Interviewer: The target is a nuclease from Clostridia, possibly just one domain of it: MKDIPLESNIQKDILKYLKSRNDCWFFKAHSGSSYSSKGTPDIIGHYRGLFVGFEVKRPKVGVLSDLQANTIRKINTTGGRAYIVTSVEEVKEILENVG

The starting design is this nanobody: QVQLVESGGGLVQAGASLRLSCAASGSIDSNSIYRMGWYRQAPGKQRELVAAIKATTGSTNYADSVKGRFTISRDRAKNMVYLQMNSLKPEDTAVYYCNFRIWSTSGLTESWGQGTQVTVSS

In silico complex, binder last:
């Protein structure tokens, strides 16, 4: 069977891609007291001034918690954008279509 | 519990068009939908993919037999998926099923509609 990539490897590849661009700034959000909000997307920042969050899931085996789903919905209803992604390719597709 | 309801099937002549619709109801978060699609099953055949669309990106995938004739689209706000079927052929006769793939606390889950009959007479 082919190995399903670890979430941390997918996150690393996404961050590498985002850092190669000149129209965005992103960082990996950490779980800790300084962030306090559970459900925060794994990677957050801006794309051309728009707040964007990426929740990273392993293909086929990832789960979405209720806290993650609620946070994504809140971001999307308050003027930001939050997306569930499984690969760098999905991130590229999203940024091509963000208006 | 997600429920999918197809509509728009029927009996038409070869060369005609039909538009299938599928609505999701129940407690569903639009942002959790990963993929929507249409499958079909003709009598005596296995169910096959017709078209799929990734909900977030809009990327589409079509069976070779329908490329250029069928177009999948979605309305993310209404949790709806559509299949515009043009230049219909008798070979397109089948029960058409809607399918959603949805992120959940149990992982990526699938929901299926009960199907809508499409019959294309020569």
């Amino acid at each position: 069977m082919k190995d399903i990539p670890l979430e941390s490897n997918i996150q690393k590849d996404i961050l590498k891609y985002l850092k190669s661009r000149n129209d965005c700034w992103f960082f990996k959000a950490h779980s800790g007291s300084s962030y306090s909000s559970k459900g925060t997307p794994d990677i957050i920042g801006h794309y051309r001034g728009l707040f964007v969050g990426f929740e990273v899931k392993r293909p086929k085996v990832g789960v979405l918690s209720d806290l993650q789903a609620n946070t994504i919905r809140k971001i999307n209803t308050t003027g930001g954008r939050a997306y569930i992604v499984t690969s760098v390719e999905e991130v590229k597709e999203i940024l091509e279509n963000v208006g | 519990q997600v429920q999918l309801v197809e509509s728009g099937g029927g009996l038409v002549q070869a060369g005609a068009s039909l538009r299938l619709s599928c609505a999701a109801s129940g407690s569903i978060d639009s942002n959790s939908i990963y993929r929507m699609g249409w499958y079909r099953q003709a009598p005596g055949k296995q169910r096959e993919l017709v078209a799929a669309i990734k909900a977030t990106t809009g990327s589409t995938n079509y069976a070779d037999s329908v490329k250029g004739r069928f177009t999948i689209s979605r309305d993310r706000a209404k949790n709806m998926v559509y299949l515009q079927m043009n230049s219909l052929k008798p070979e397109d006769t089948a029960v058409y099923y809607c399918n959603f793939r949805i992120w959940s606390t149990s992982g990526l889950t699938e929901s299926w509609g009960q199907g809508t009959q499409v019959t294309v007479s020569s």

How does it sit, numbering each chain sequentially rather than by an antibody scheme?

Designer: In CDR1, D29 and N31 meet a target helix at I72, R73 and N76. The nanobody's Y34 and CDR2 face target Y83, E90, E93 and I94. In CDR3, W103 nestles among target K57, G62, L64, I84 and T86, while S104 and T105 pair backbone to backbone with target L64. All structures and outcomes here are predictions, with no binding measurements behind them.

Interviewer: What about two nanobody mutations, S to T at position 59 and S to L at position 104?

Designer: S59 grazes target E93, and S104 has a backbone hydrogen bond with target L64. The design ranks far worse. No reliable pose emerges, and the pair alone cannot show which mutation is responsible.

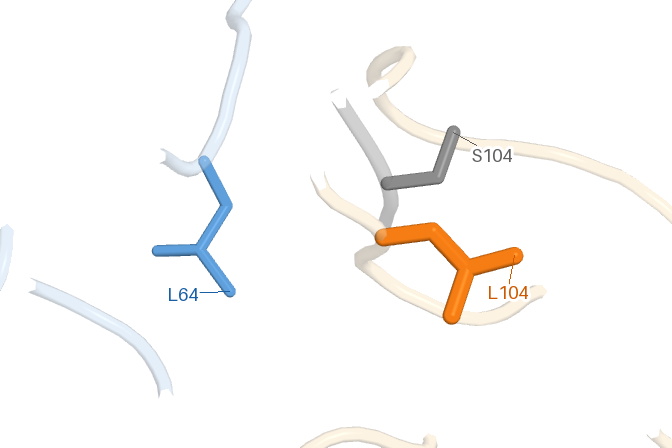
S to L at position 104 beside target L64, with the old side chain gray, the new one orange and the target blue. Each close-up shows one of several predicted models, with close polar atoms joined by dashes; a bond that most other predictions lack is treated as absent in the text.

Interviewer: And N to M at position 31?

Designer: N31 rests against target I72 and hydrogen-bonds to target N76. Predicted binding is reduced. The pose becomes uncertain, so contacts cannot explain why.

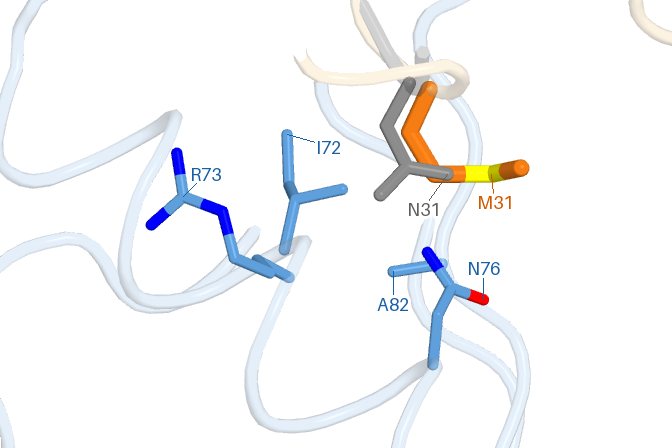
N to M at position 31, with target I72, R73, N76 and A82.

Interviewer: What does S to T at position 59 do alone?

Designer: The serine just reaches target E93. Predicted binding is essentially unchanged, so the parent sequence stays. Threonine packs against E93 and hydrogen-bonds to it, apparently for little gain. This points to the leucine as the likelier problem in the earlier pair.

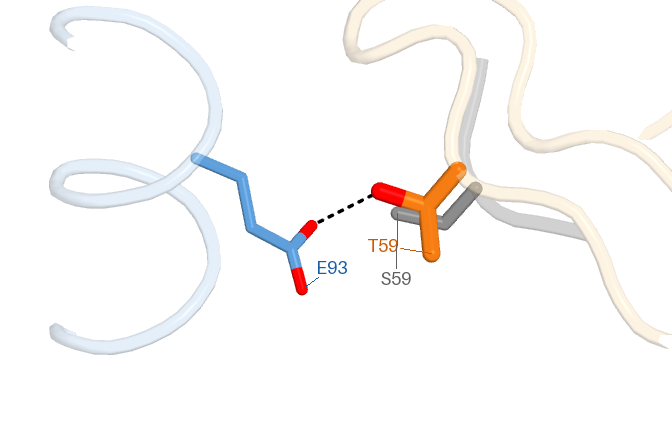
S to T at position 59, with target E93.

Interviewer: How about T to N at position 105?

Designer: T105 bonds to the backbone of target L64 and leans on target S65. This design ranks better and becomes the parent sequence. Asparagine keeps the backbone bond and adds a hydrogen bond to target D66, probably because its amide suits that carboxylate.

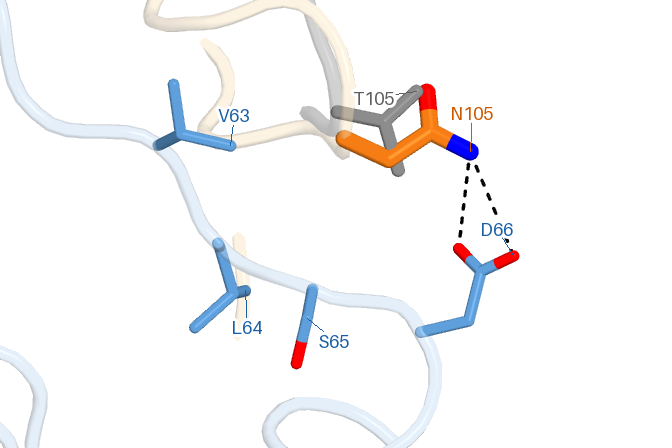
T to N at position 105, with target L64, S65 and D66.

Interviewer: And N to Y at position 31?

Designer: The asparagine contacts target I72 and N76. Predicted binding improves, and Y31 joins the parent sequence. Tyrosine lies against target R73 and N76, where its broad ring may cover enough helix to outweigh the lost hydrogen bond.

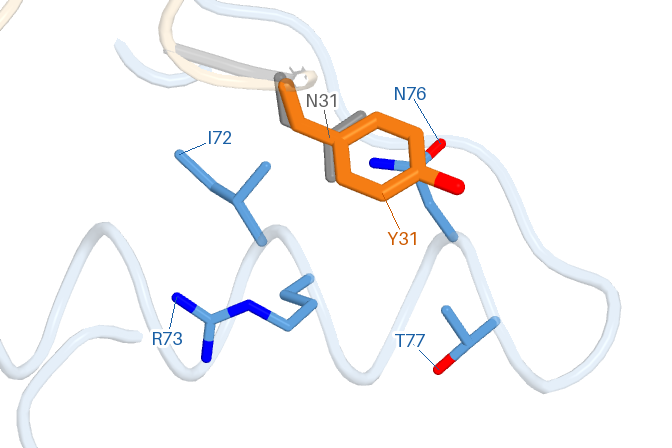
N to Y at position 31, with target I72, R73, N76 and T77.

Interviewer: What happens with G to E at position 107?

Designer: G107 brushes target G62 and V63. Predicted binding is sharply reduced. The nanobody has no dependable placement; added bulk, charge or lost backbone freedom could each contribute.

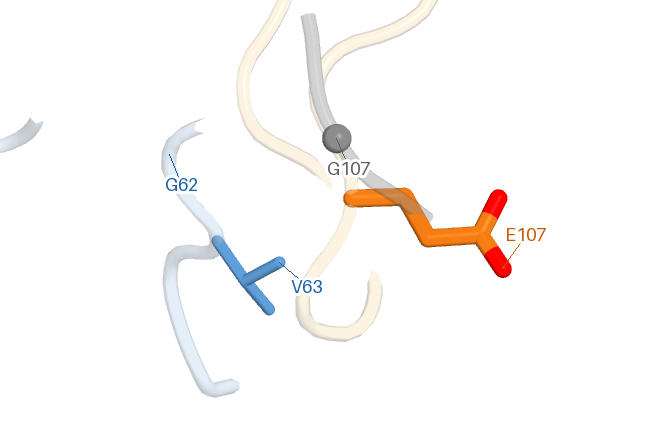
G to E at position 107, with target G62 and V63.

Interviewer: And S to L at position 104 by itself?

Designer: S104 holds target L64 through its backbone. The design ranks worse. That bond survives, and the nanobody's Y31 and Y34 gain packing on target T77 and E90, but its T56 leaves target I94. The larger side chain may shift how the nanobody sits.

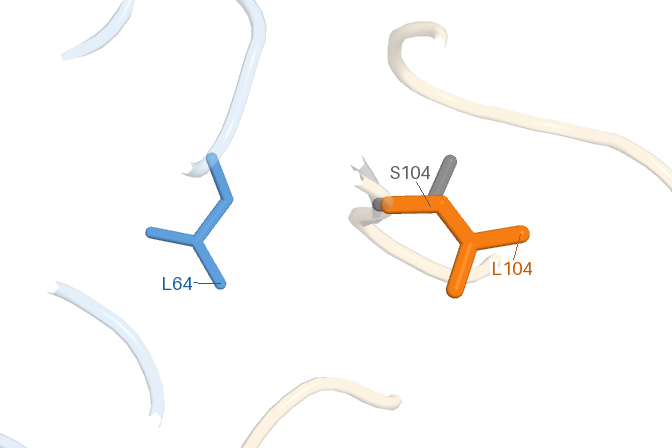
S to L at position 104, with target L64.

Interviewer: What about T to D at position 57?

Designer: T57 lies against target E93 and I94, with a backbone hydrogen bond to target N97. The result ranks far worse. Aspartate retains only the E93 packing, the nanobody's Y34 loses its bond to target E90, and its T56 leaves target Y83 and I94. Repulsion from these glutamates is the likely cause.

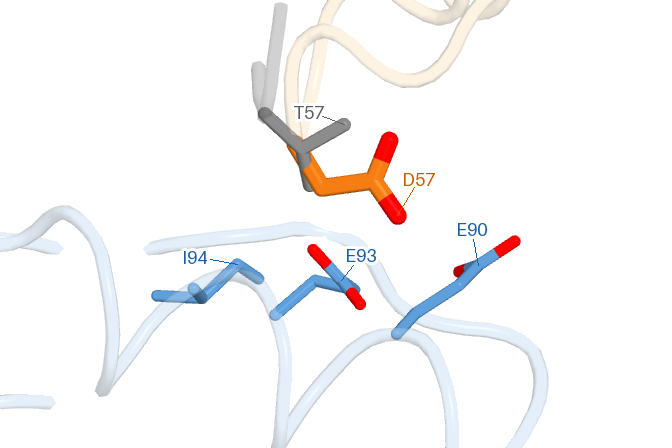
T to D at position 57, with target E90, E93 and I94.

Interviewer: And D to V at position 29?

Designer: D29 forms a salt bridge with target R73. The mutation reduces predicted binding. Valine finds no lasting contact, which suggests the charge pairing matters.

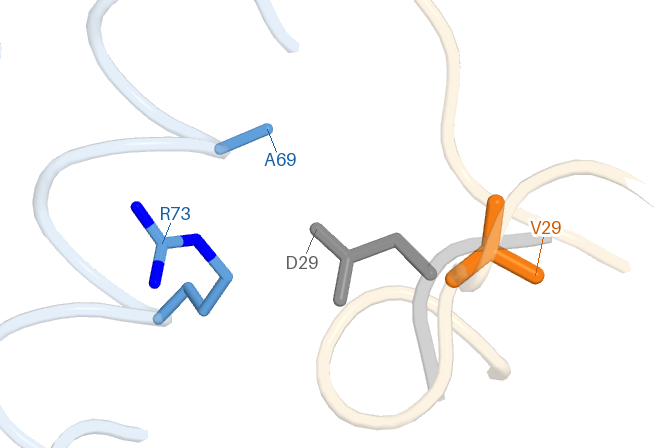
D to V at position 29, with target A69 and R73.

Interviewer: What of Y to K at position 34 with T to N at position 56?

Designer: Y34 hydrogen-bonds to target E90, and T56 sits against target Y83 and I94. Predicted binding is improved, so both enter the parent sequence. N56 keeps that packing and adds a hydrogen bond to the backbone of target I84, while K34 hardly reaches E90. The nanobody's Y31 gains target T77, and its K54 loses a salt bridge to target E90. The new bond may help, but neither mutation is isolated.

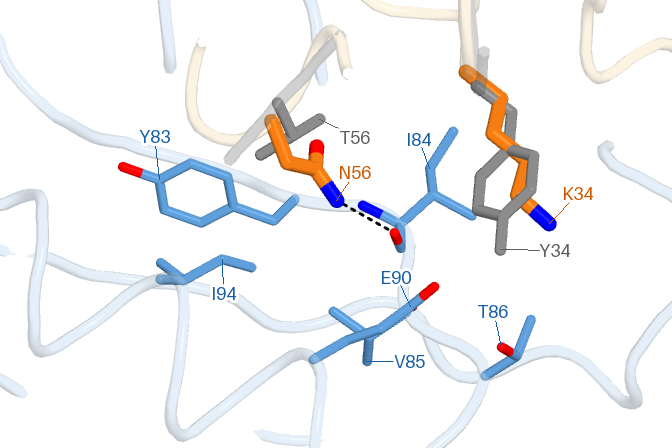
Y to K at position 34 and T to N at position 56, with target Y83, I84, E90 and I94.

Interviewer: And T to R at position 57 with W to R at position 103?

Designer: T57 touches target E93 and I94, while W103 spans target K57, G62, L64, I84 and T86. This pair ranks far worse. No trustworthy pose results. Replacing a broad ring with a positive charge near target K57 may be costly, though either arginine could contribute.

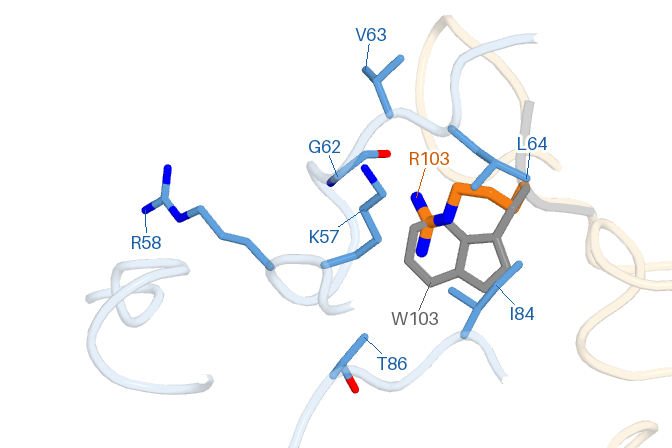
W to R at position 103, laid onto the earlier design's pose, with target K57, G62, L64, I84 and T86.

Interviewer: How about K to Y at position 54 with S to W at position 104?

Designer: K54 now has a salt bridge to target E93, and S104 pairs with target L64. Together the mutations reduce predicted binding. W104 keeps the backbone bond, but Y54 has no stable partner, and the nanobody's N105 loses its bond to target D66. Lost charge or added bulk could explain it.

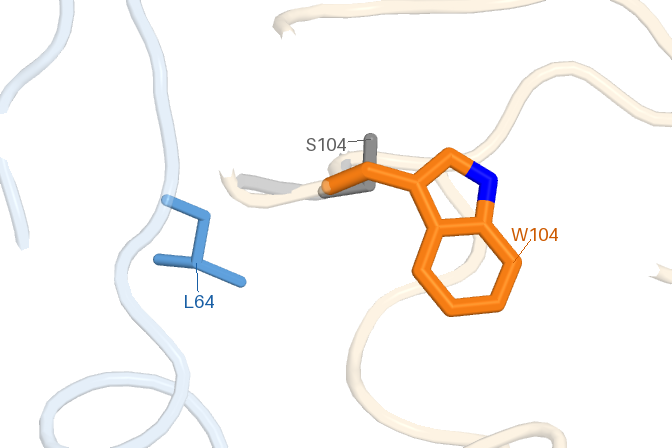
S to W at position 104, with target L64.

Interviewer: And G to M at position 107?

Designer: The glycine skims target G62 and V63. Methionine ranks worse. It reaches target V61, but the nanobody's Y31 loses target T77, so accommodating it may disturb the fit elsewhere.

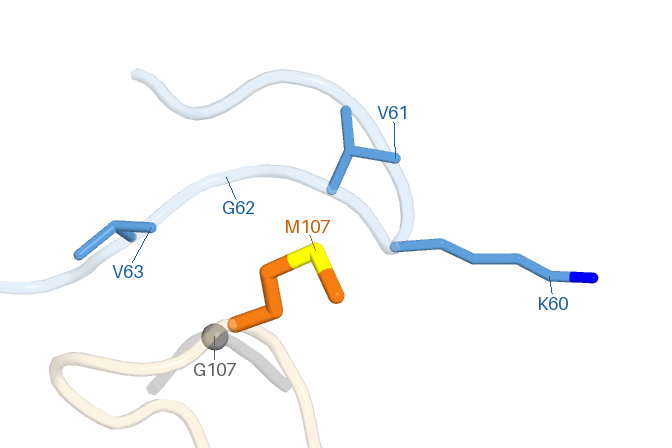
G to M at position 107, with target V61, G62 and V63.

Interviewer: What about N to L at position 105 with G to E at position 107?

Designer: N105 hydrogen-bonds to target L64 and D66, and G107 lightly meets target G62 and V63. Predicted binding is greatly reduced. L105 loses both bonds and rests on target S65, E107 meets target V61, and the nanobody's D29 loses its packing on target R73. The missing bonds may matter, but E107 alone already ranks far worse on an earlier parent sequence.

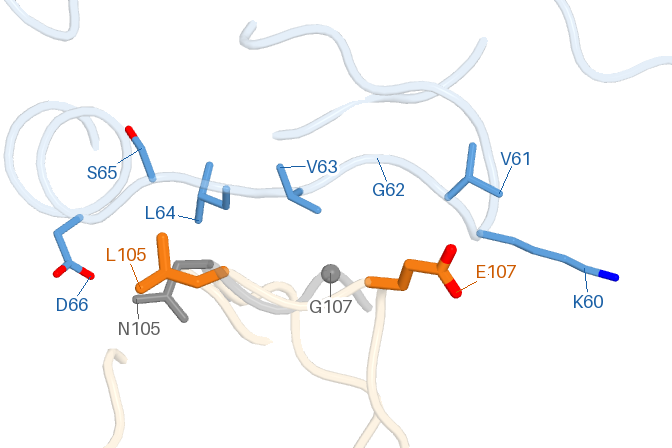
N to L at position 105 and G to E at position 107, with target V61, L64, S65 and D66.

Interviewer: And L to V at position 108?

Designer: L108 has only glancing contact with target K60 and G62. The design ranks about level and is not carried forward. Valine still grazes G62, suggesting a peripheral position. The nanobody's N105 loses its bond to target D66, so that bond may not be essential.

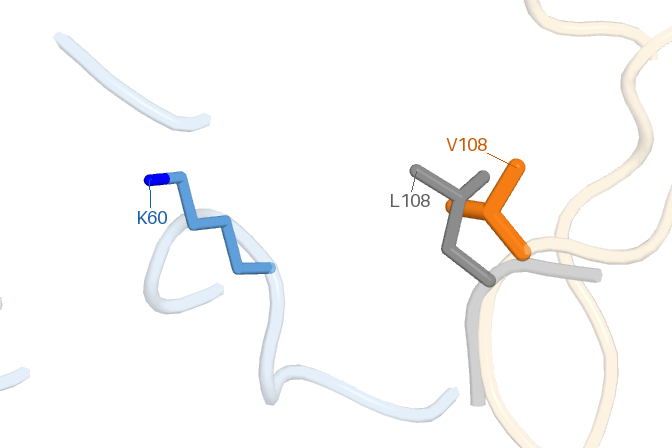
L to V at position 108, with target K60.

Interviewer: What does G to F at position 107 do?

Designer: G107 sits at the edge of target G62 and V63. Predicted binding is reduced. The ring merely brushes G62. Since glutamate and methionine also rank worse, the loop probably needs glycine's small size or flexibility.

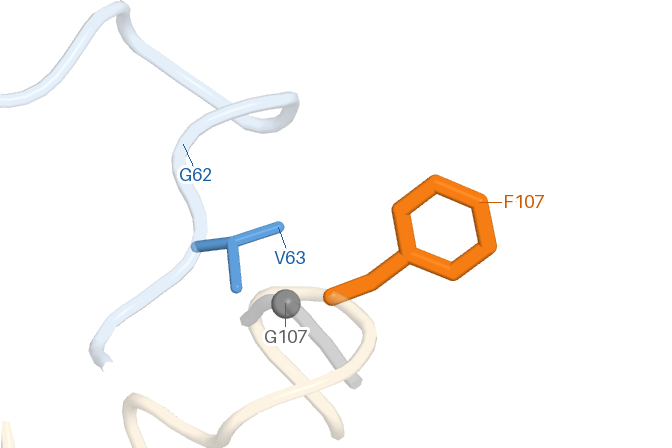
G to F at position 107, with target G62 and V63.

Interviewer: And D to E at position 29 with W to I at position 103?

Designer: D29 packs and pairs charges with target R73, while W103 covers the patch around target L64 and I84. The design ranks far worse. E29 scarcely meets R73, and I103 keeps only target K57 and I84. The nanobody's Y31 slides from target N76 and T77 toward A69 and I72. Both mutations shed contacts, so both may contribute.

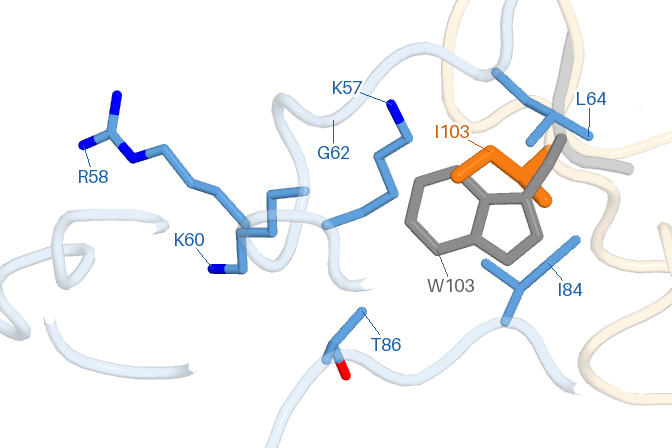
W to I at position 103, with target K57, G62, L64, I84 and T86.

Interviewer: What about N to I at position 56 with S to M at position 104?

Designer: N56 touches target Y83 and I94 and bonds to target I84, while S104 pairs with target L64. There is a large reduction in predicted binding. I56 retains only Y83, and M104 keeps its backbone bond. Losing the amide plausibly hurts, but so might bulk at position 104.

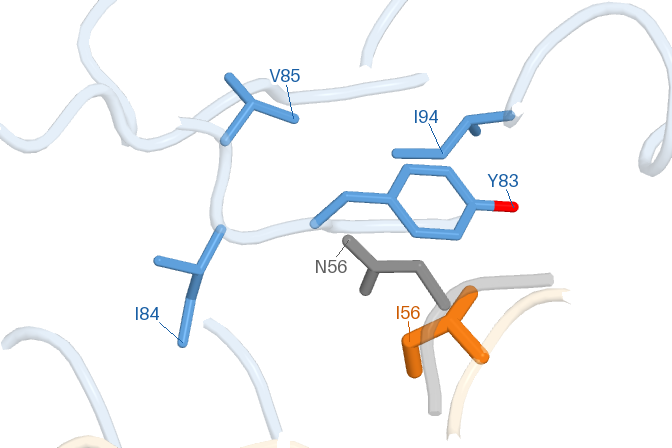
N to I at position 56, with target Y83, I84, V85 and I94.

Interviewer: And S to F at position 59?

Designer: S59 is in faint contact with target E93. Predicted binding is about unchanged, and serine stays. Phenylalanine lies against target E93 and N97, but this polar surface seems to offer a ring little reward.

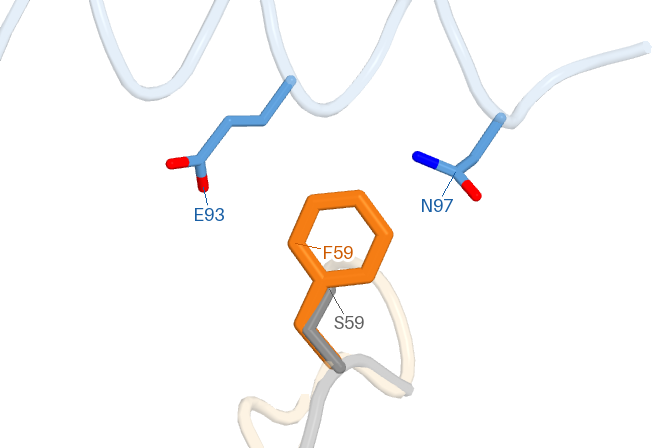
S to F at position 59, with target E93 and N97.

Interviewer: Which design ranks best overall?

Designer: This one: QVQLVESGGGLVQAGASLRLSCAASGSIDSYSIKRMGWYRQAPGKQRELVAAIKANTGSTNYADSVKGRFTISRDRAKNMVYLQMNSLKPEDTAVYYCNFRIWSNSGLTESWGQGTQVTVSS

It carries N to Y at position 31, Y to K at position 34, T to N at position 56 and T to N at position 105. It ranks far better than the start, with a confidently predicted interface.

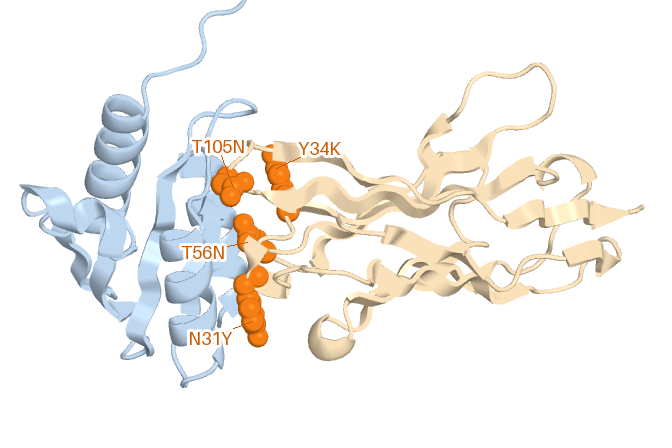
The final complex, with the target pale blue, the nanobody pale orange and the mutated side chains as orange spheres.

Interviewer: What does this target want from a binder?

Designer: In CDR1, the predictions favor aspartate at 29 for target R73 and tyrosine at 31 along the same helix. In CDR2, they favor lysine at 54 for target E93, threonine at 57 against target E93 and I94, and asparagine at 56 reaching the backbone of target I84, a gain seen only together with lysine at 34. In CDR3, they favor a broad tryptophan at 103, then a small serine at 104 and a polar asparagine at 105, both paired with the backbone of target L64.

They disfavor an acid at nanobody position 57, bulk at 104 and replacing glycine at 107. Positions 59 and 108 tolerate the mutations tried, and extra contacts alone do not guarantee improved predicted binding.